A nanobody against a Staphylococcus aureus haloacid dehalogenase-like hydrolase

Target sequence: MNVFLKLIGLEGVKEALIDLKAKGYQLGIVTSDTKKGVEQFLAHTNATSLFDLIISTEADAYEKPNPKVLSPLFEQYNVDPQKVAIVGDTANDMKTASNANLGMAIGVLTGIATKEELHEADIILNSAADILEALI

Starting nanobody: QVQLQESGGGLVQPGGSLRLSCAASGSTDNIDSMGWYRQDPGKGRELVALIDSEGDTDYAGSVKGRFTISRDNAKNTVYLEMSSLKPEDTAVYYCNALKRMSDTLLRNFWGQGTQVTVSS

Modelled complex:
């Protein structure tokens, strides 16, 4: 199963991501920030090797919840959308999953969205640090 | 897992009333809340009304004073009493249950939806 995570901070989450990689998951980032900015952040946090793909939509005509923000994943890697999960903290992240027919939408409560605003999530976690509980 | 079955939708004239029902079955322990969402074609689901395990309710501003959510715990059923219906209330109405699976994990369950159409 491929997992795509929105960049929402790595403190406490990095250990869960290492566990996901050890279990054979591929990880990606979808962000509205520049690709270079994300790469600098990952280097400063020693997390560069965790992520197999970085998708920056900063210069694109598309933004979440438009499923075309995920086009680099599907066009380059021929991945079955049903084997992909998105993890995010906004309603737009969950809508992106629905619009792209992803296998799972996982909401987290570490942002400003309430559990009611994340109603399009299949699963809601307190934090991305708990991600392995959603995948068992 | 929780199965949700909606009923009570239909065609009604503006100003009319309907009562929606949602019966929950399966593993209905630890349900944190139940409620109703509605969806227009091509749009996301929007909140209509929620009722939690203590009986506290919450409503979208657009339906306050016209809709009432209630729960019959003996039947594991929630109701939406809709009055003073307007054409803009036309939508598919979905029953939702949010179940606590652990201290860290909640799961959403959905019914198949029931159509409400307000038209003269």
């Amino acid at each position: 199963m491929n997992v795509f995570l929105k960049l929402i901070g790595l403190e406490g989450v990095k250990e869960a991501l290492i566990d996901l990689k050890a279990k054979g998951y591929q990880l990606g980032i979808v962000t509205s920030d520049t690709k270079k900015g994300v790469e600098q952040f990952l280097a400063h946090t020693n997390a560069t090797s965790l992520f197999d793909l970085i998708i920056s939509t900063e210069a694109d005509a598309y933004e979440k919840p438009n499923p075309k923000v995920l086009s680099p994943l599907f066009e380059q890697y021929n991945v079955d959308p049903q084997k992909v999960a998105i993890v995010g903290d906004t309603a737009n992240d969950m809508k992106t999953a629905s619009n792209a027919n992803l296998g799972m939408a996982i909401g987290v409560l570490t942002g400003i969205a309430t559990k009611e605003e994340l109603h399009e999530a299949d699963i809601i976690l307190n934090s991305a640090a708990d991600i392995l509980e959603a995948l068992i | 897992q929780v199965q949700l079955q909606e009923s009570g939708g239909g065609l009604v004239q503006p100003g009319g009333s309907l009562r929606l029902s949602c019966a929950a079955s399966g593993s209905t322990d630890n349900i944190d809340s139940m409620g109703w969402y509605r969806q227009d074609p091509g749009k996301g689901r929007e909140l209509v009304a929620l009722i939690d395990s203590e009986g506290d309710t919450d409503y979208a501003g657009s339906v306050k004073g016209r809709f009432t959510i209630s729960r019959d715990n003996a039947k594991n059923t929630v109701y939406l009493e809709m009055s003073s219906l307007k054409p803009e209330d036309t939508a598919v109405y979905y029953c939702n249950a949010l179940k606590r699976m652990s201290d860290t994990l909640l799961r959403n369950f959905w019914g198949q939806g029931t159509q409400v159409t307000v038209s003269s």

Residues are numbered sequentially along each chain, with no antibody numbering scheme. All structures and outcomes here are computed, and each effect comes from comparing predicted interfaces, with nothing measured.

The site lies near the target's C-terminus: a helix carrying K115 and E116, a loop from H119 to D122, a strand from I123 to L125, then N126 and a helix carrying D130, E133 and A134. The binder's CDR3 runs along the strand, with the backbones of T104, L106 and N108 hydrogen bonded to the target's N126, I124 and D122. Binder D32 in CDR1 forms a salt bridge with target K115, while framework residues Y37, R45 and W110 meet target H119. Each mutant is built from the best design so far, called the parent, and mutated positions are always the binder's.

What happens with L to D at position 50 and L to S at position 106?

Result: The mutant comes out behind in the prediction. In CDR2, L50 rests against target E116, and aspartate puts a like charge there, which probably repels. S106 keeps the backbone bond to target I124, but the binder's D32 loses its salt bridge.

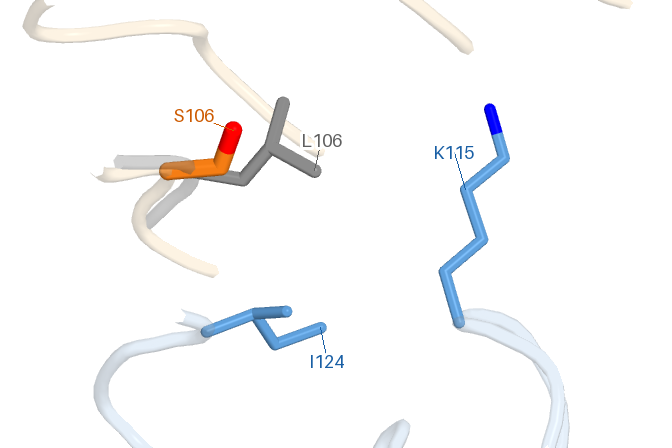
L to S at position 106 near target K115 and I124, with the old side chain gray, the new one orange and target residues blue. These views use one predicted model apiece and draw its polar contacts as dashes; a bond that most other predictions lack is treated as absent in the text.

What about S to R at position 102 and T to I at position 104?

Result: This is expected to be a weaker binder. R102 gains a salt bridge to target E133, while I104 trades threonine's hydrogen bond to E133 for nonpolar contact. Binder D103 loses its bond to target N126, and binder R100 comes near the like charge of target K115, which may offset the gain.

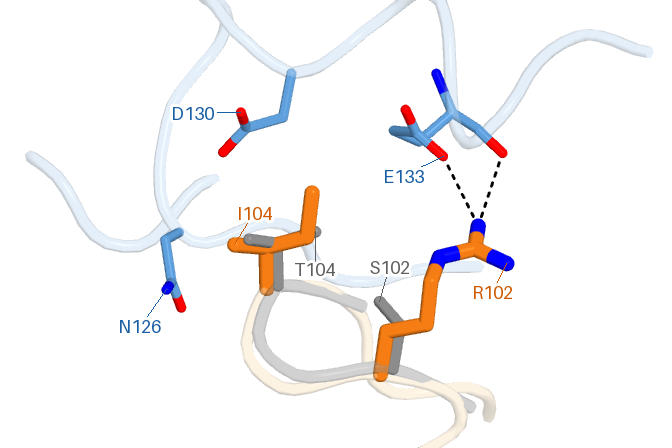
T to I at position 104 and S to R at position 102, with target N126, D130 and E133.

How does L to F at position 105 fare with N to Y at position 108?

Result: The model finds binding far less likely and cannot place the mutant reliably. In the parent, L105 sits among target I123, L125, E133 and A134, and N108 hydrogen bonds to the backbone of target H119 and A121. Tyrosine may be too bulky to replace that small amide.

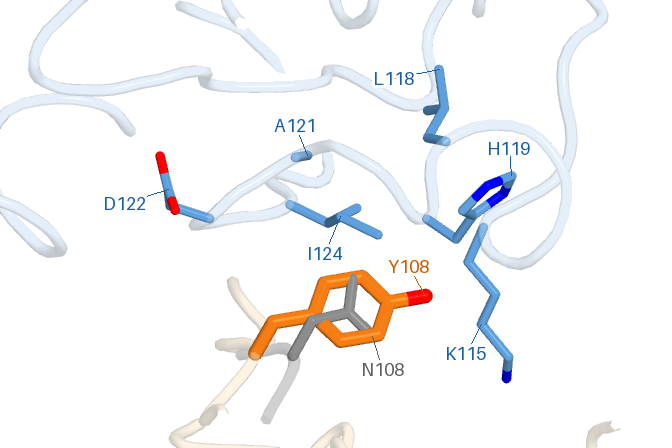
N to Y at position 108, with target H119, A121 and D122.

What follows from T to V at position 104 and L to Y at position 106?

Result: The mutant is expected to be a stronger binder and becomes the parent. V104 gives up the hydrogen bond to target E133 but lies against it and D130. Y106 adds side-chain contact with target K115 and I124, plausibly because a ring can cover their nonpolar carbons. Both backbone bonds persist. Binder Y37 and L47 now engage target E116, though S102 loses its bond to target E133. Neither mutation can be credited alone.

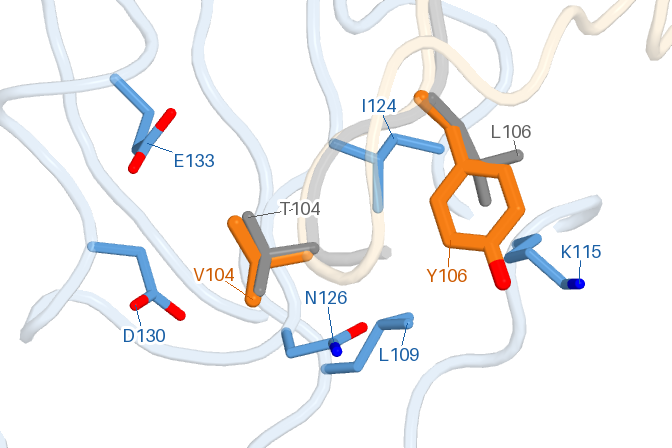
T to V at position 104 and L to Y at position 106, with target K115, I124, D130 and E133.

What comes of D to L at position 32, D to T at position 103, L to Y at position 105 and Y to Q at position 106?

Result: The prediction puts this mutant far behind, with no dependable placement. Leucine cannot make D32's salt bridge to target K115, and glutamine removes the ring beside that lysine, but the cause cannot be singled out.

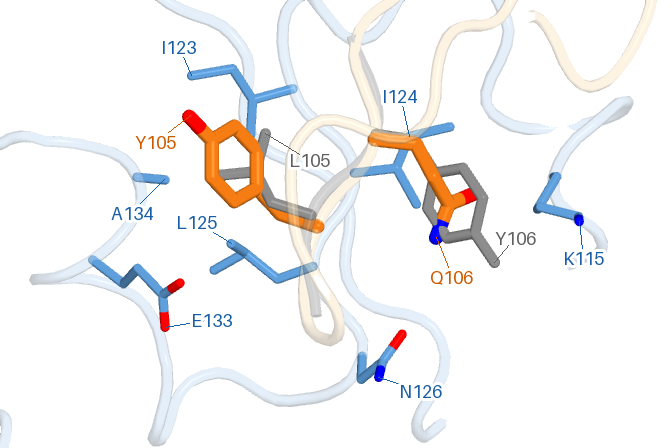
L to Y at position 105 and Y to Q at position 106, with target K115, I123 and L125.

And V to P at position 104 with L to F at position 105?

Result: Binding is far less likely, by the model, which settles on no clear complex. Proline has no backbone NH and restricts the chain, so it may disrupt the pairing of position 104 with target N126.

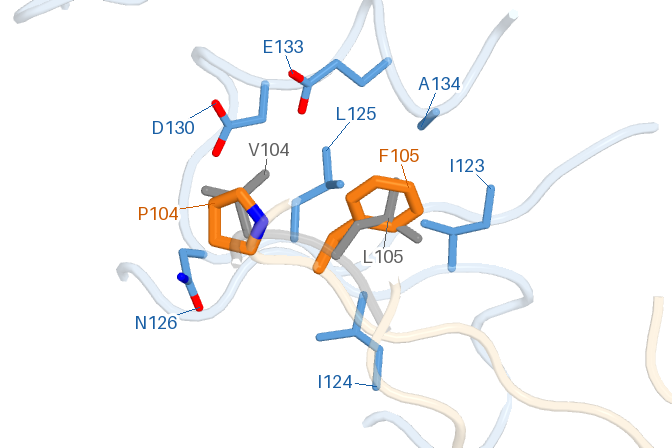
L to F at position 105 and V to P at position 104, with target L125, N126 and E133.

What does L to V at position 98 do alongside L to F at position 105?

Result: A weaker binder is expected. The shorter V98 loses leucine's contact with target K115, and binder Y37 no longer bonds to target E116, although S102 regains target E133. F105 keeps all of leucine's partners, suggesting that phenylalanine alone does not explain the earlier uncertain complexes.

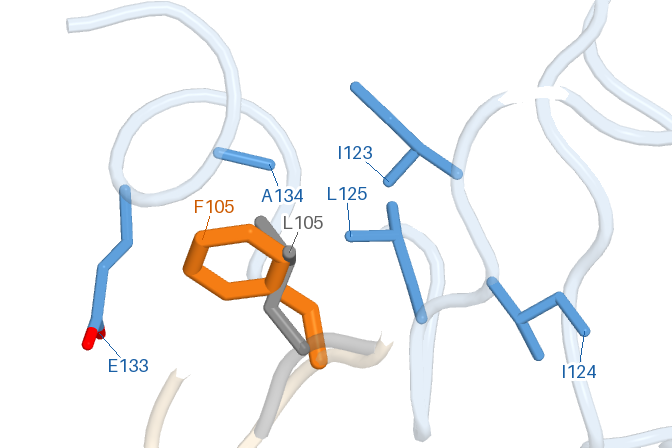
L to F at position 105, with target I123, L125, E133 and A134.

How about Y to T at position 106 and N to D at position 108?

Result: The mutant falls far behind in the prediction, and its position is uncertain. Threonine offers less surface to target K115 and I124. Aspartate lacks asparagine's side-chain hydrogen bond donor and brings negative charge near target D122, so it may suit that loop poorly.

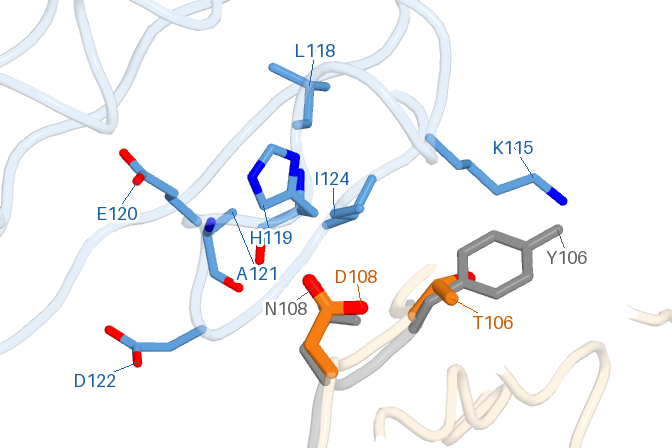
Y to T at position 106 and N to D at position 108, laid onto the parent's pose, with target K115, H119, A121 and D122.

What is the effect of D to T at position 32, L to Q at position 50, L to Y at position 105 and Y to F at position 106?

Result: By the model, this mutant is less likely to bind. T32 loses the salt bridge to target K115. Q50 gains a hydrogen bond to target E116 as binder Y37 loses its own. Y105 keeps leucine's contacts, and F106 still touches target K115 but holds I124 only through the backbone. The losses seem to outweigh the gain.

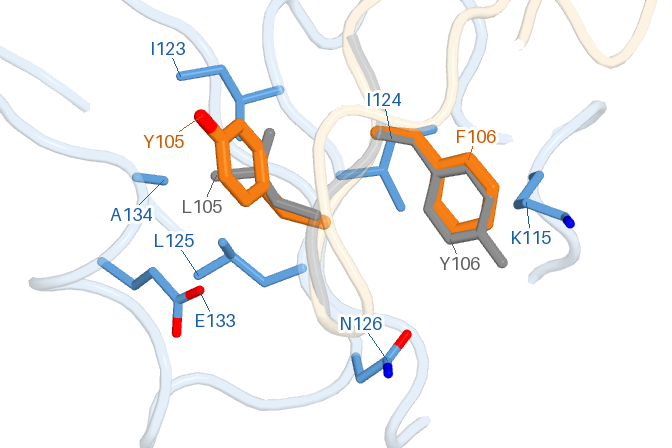
L to Y at position 105 and Y to F at position 106, with target K115, I123, I124 and L125.

Where do D to Q at position 103 and Y to Q at position 106 lead?

Result: The prediction is about level, and the parent stays. Q103 keeps the backbone bond to target N126. Q106 hydrogen bonds to target K115 and S102 to target E133, perhaps compensating as D32 loses its salt bridge and Y37 and L47 leave target E116.

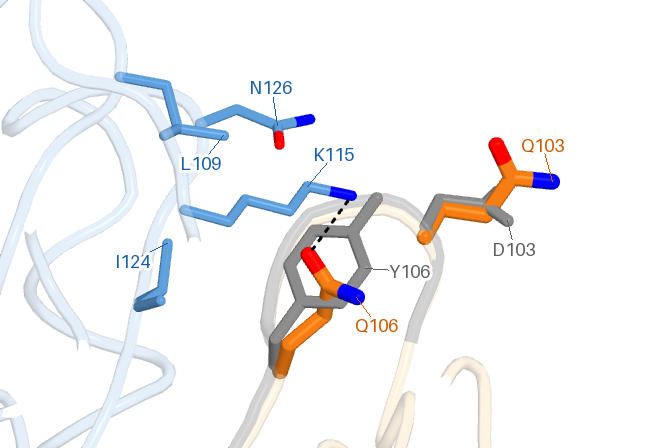
Y to Q at position 106 and D to Q at position 103, with target K115, I124 and N126.

What happens with L to F at position 98 and Y to R at position 106?

Result: A much weaker binder is expected, with no trustworthy fit to the target. Both parent residues touch target K115. Arginine may repel that lysine, and phenylalanine may crowd it.

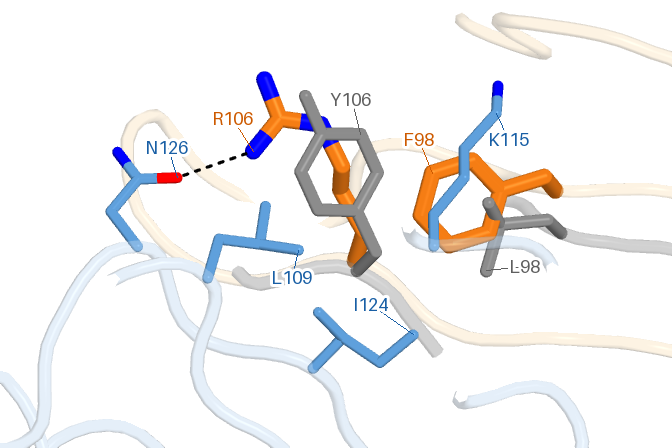
Y to R at position 106 and L to F at position 98, with target K115 and I124.

How do L to K at position 50 and D to H at position 103 fare?

Result: They come out behind in the prediction. Despite its opposite charge, K50 only grazes target E116, where leucine sat snugly, and binder Y37 loses its bond to that glutamate. H103 keeps the backbone bond to target N126, so position 50 seems the likelier cause.

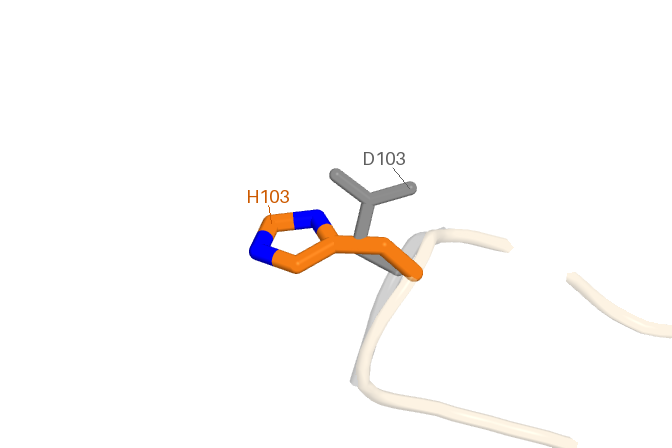
D to H at position 103, with no target residue close enough to draw.

What about L to R at position 98 with Y to F at position 106?

Result: The model makes binding far less likely and leaves the complex unresolved. Arginine puts positive charge where leucine met target K115. Since F106 allowed a defined complex earlier, R98 is the stronger suspect.

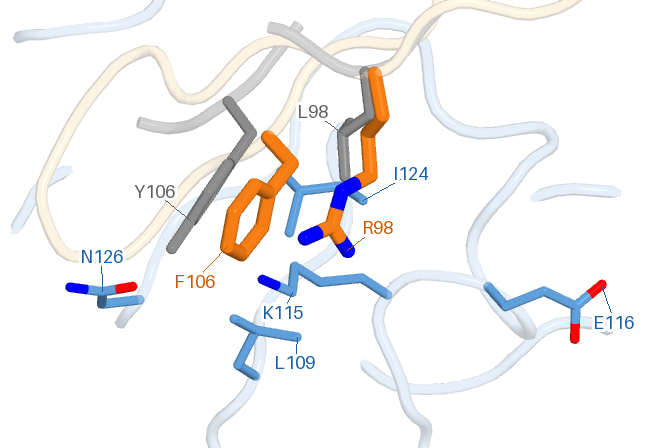
Y to F at position 106 and L to R at position 98, laid onto the parent's pose, with target K115, E116 and I124.

What comes of E to D at position 54, D to N at position 56, L to W at position 105 and R to K at position 107?

Result: The mutant comes out ahead in the prediction, and all these mutations pass into the new parent. W105 meets the same target residues as leucine, I123, L125, E133 and A134, and may cover them more fully. K107 settles against target I123, which arginine only brushed, and binder S102 regains its bond to target E133. CDR2 positions 54 and 56 have no lasting contact before or after. No single mutation can claim the gain.

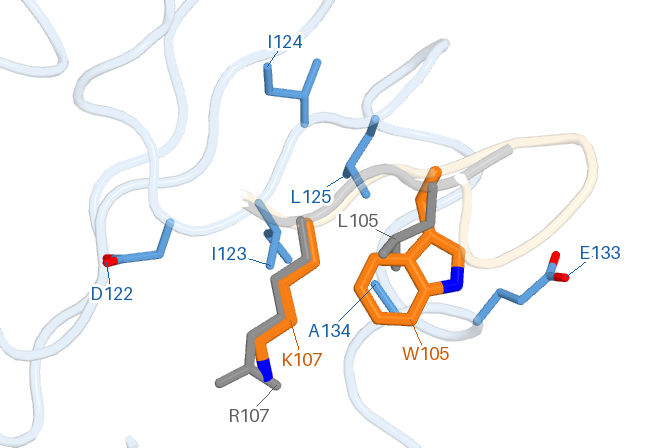
L to W at position 105 and R to K at position 107, with target I123, L125, E133 and A134.

What follows from T to I at position 28, D to E at position 32, D to F at position 103 and Y to L at position 106?

Result: This mutant is expected to be a weaker binder. Position 28 stays off the interface, E32 keeps the salt bridge, and F103 keeps the backbone bond to target N126. L106 touches target I124 but loses K115, while binder Y37 and L47 leave target E116, which may account for the drop.

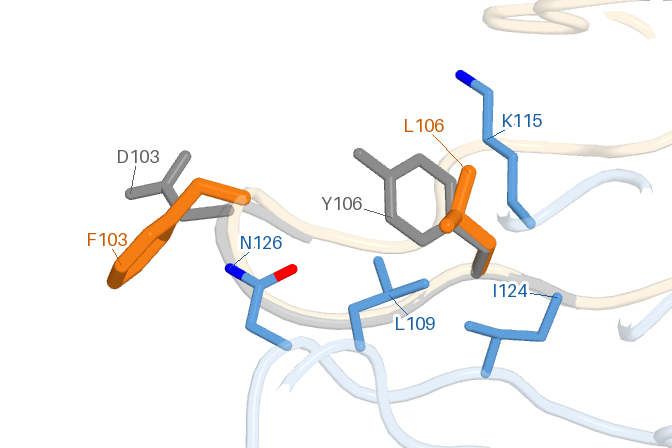
Y to L at position 106 and D to F at position 103, with target K115, I124 and N126.

And D to E at position 32, D to E at position 58, W to L at position 105 and Y to L at position 106?

Result: Predicted binding is about unchanged, so the parent is kept. E32 holds the salt bridge, position 58 makes no lasting contact, and both leucines keep the partners of the rings they replace. Binder Y37 and L47 lose target E116, and S102 loses target E133. The contacts do not explain why this costs so little.

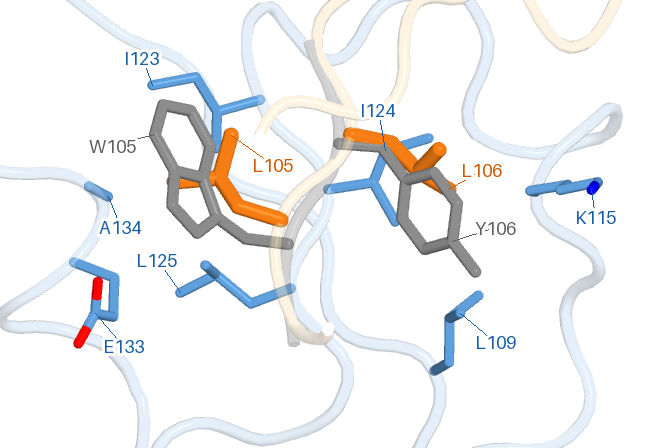
W to L at position 105 and Y to L at position 106, with target K115, I123, I124 and L125.

What does V to P at position 104 do with Y to F at position 106?

Result: The mutant lands far behind in the prediction, without a credible placement. F106 drops the hydroxyl from the ring beside target K115, but proline is the likelier cause, again probably disturbing the backbone pairing with target N126.

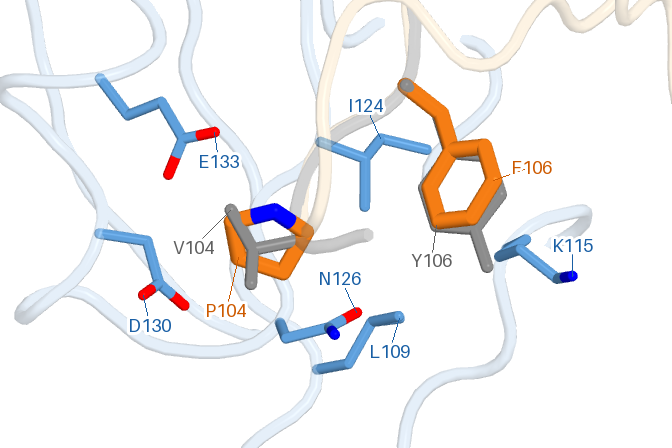
V to P at position 104 and Y to F at position 106, laid onto the parent's pose, with target K115, I124 and N126.

The best design overall carries D54, N56, V104, W105, Y106 and K107. It has a confidently modelled interface and is expected to be a far stronger binder than the start.

Final sequence: QVQLQESGGGLVQPGGSLRLSCAASGSTDNIDSMGWYRQDPGKGRELVALIDSDGNTDYAGSVKGRFTISRDNAKNTVYLEMSSLKPEDTAVYYCNALKRMSDVWYKNFWGQGTQVTVSS

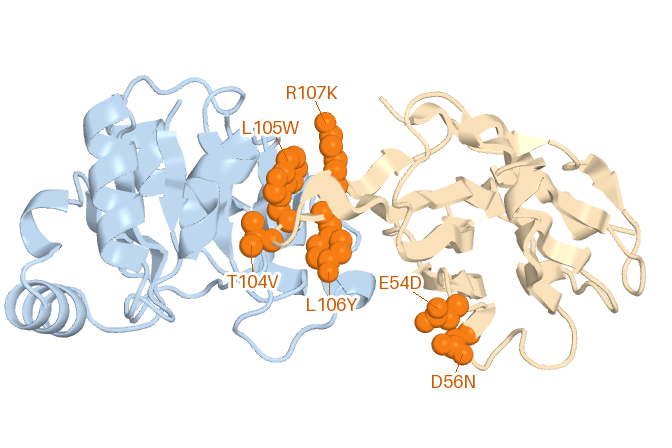
The final complex, with the target pale blue, the binder pale orange and side chains that differ from the start as orange spheres.

The predictions favor a CDR3 whose backbone pairs with the target's N126, I124 and D122 through binder positions 104, 106 and 108. They favor valine at 104, a hydrophobic residue such as tryptophan or leucine at 105, tyrosine at 106, lysine at 107 and asparagine at 108, though glutamine or leucine at 106 holds level in some combinations. Around target K115 they prefer an acid at binder position 32 and leucine at 98. Leucine at 50 suits target E116, and the unchanged Y37, R45 and W110 hold target H119.

Because the mutations come in groups, the warnings are inferences. The predictions disfavor proline at 104, replacing N108 or L98, arginine at 106 beside target K115, and either charge at position 50.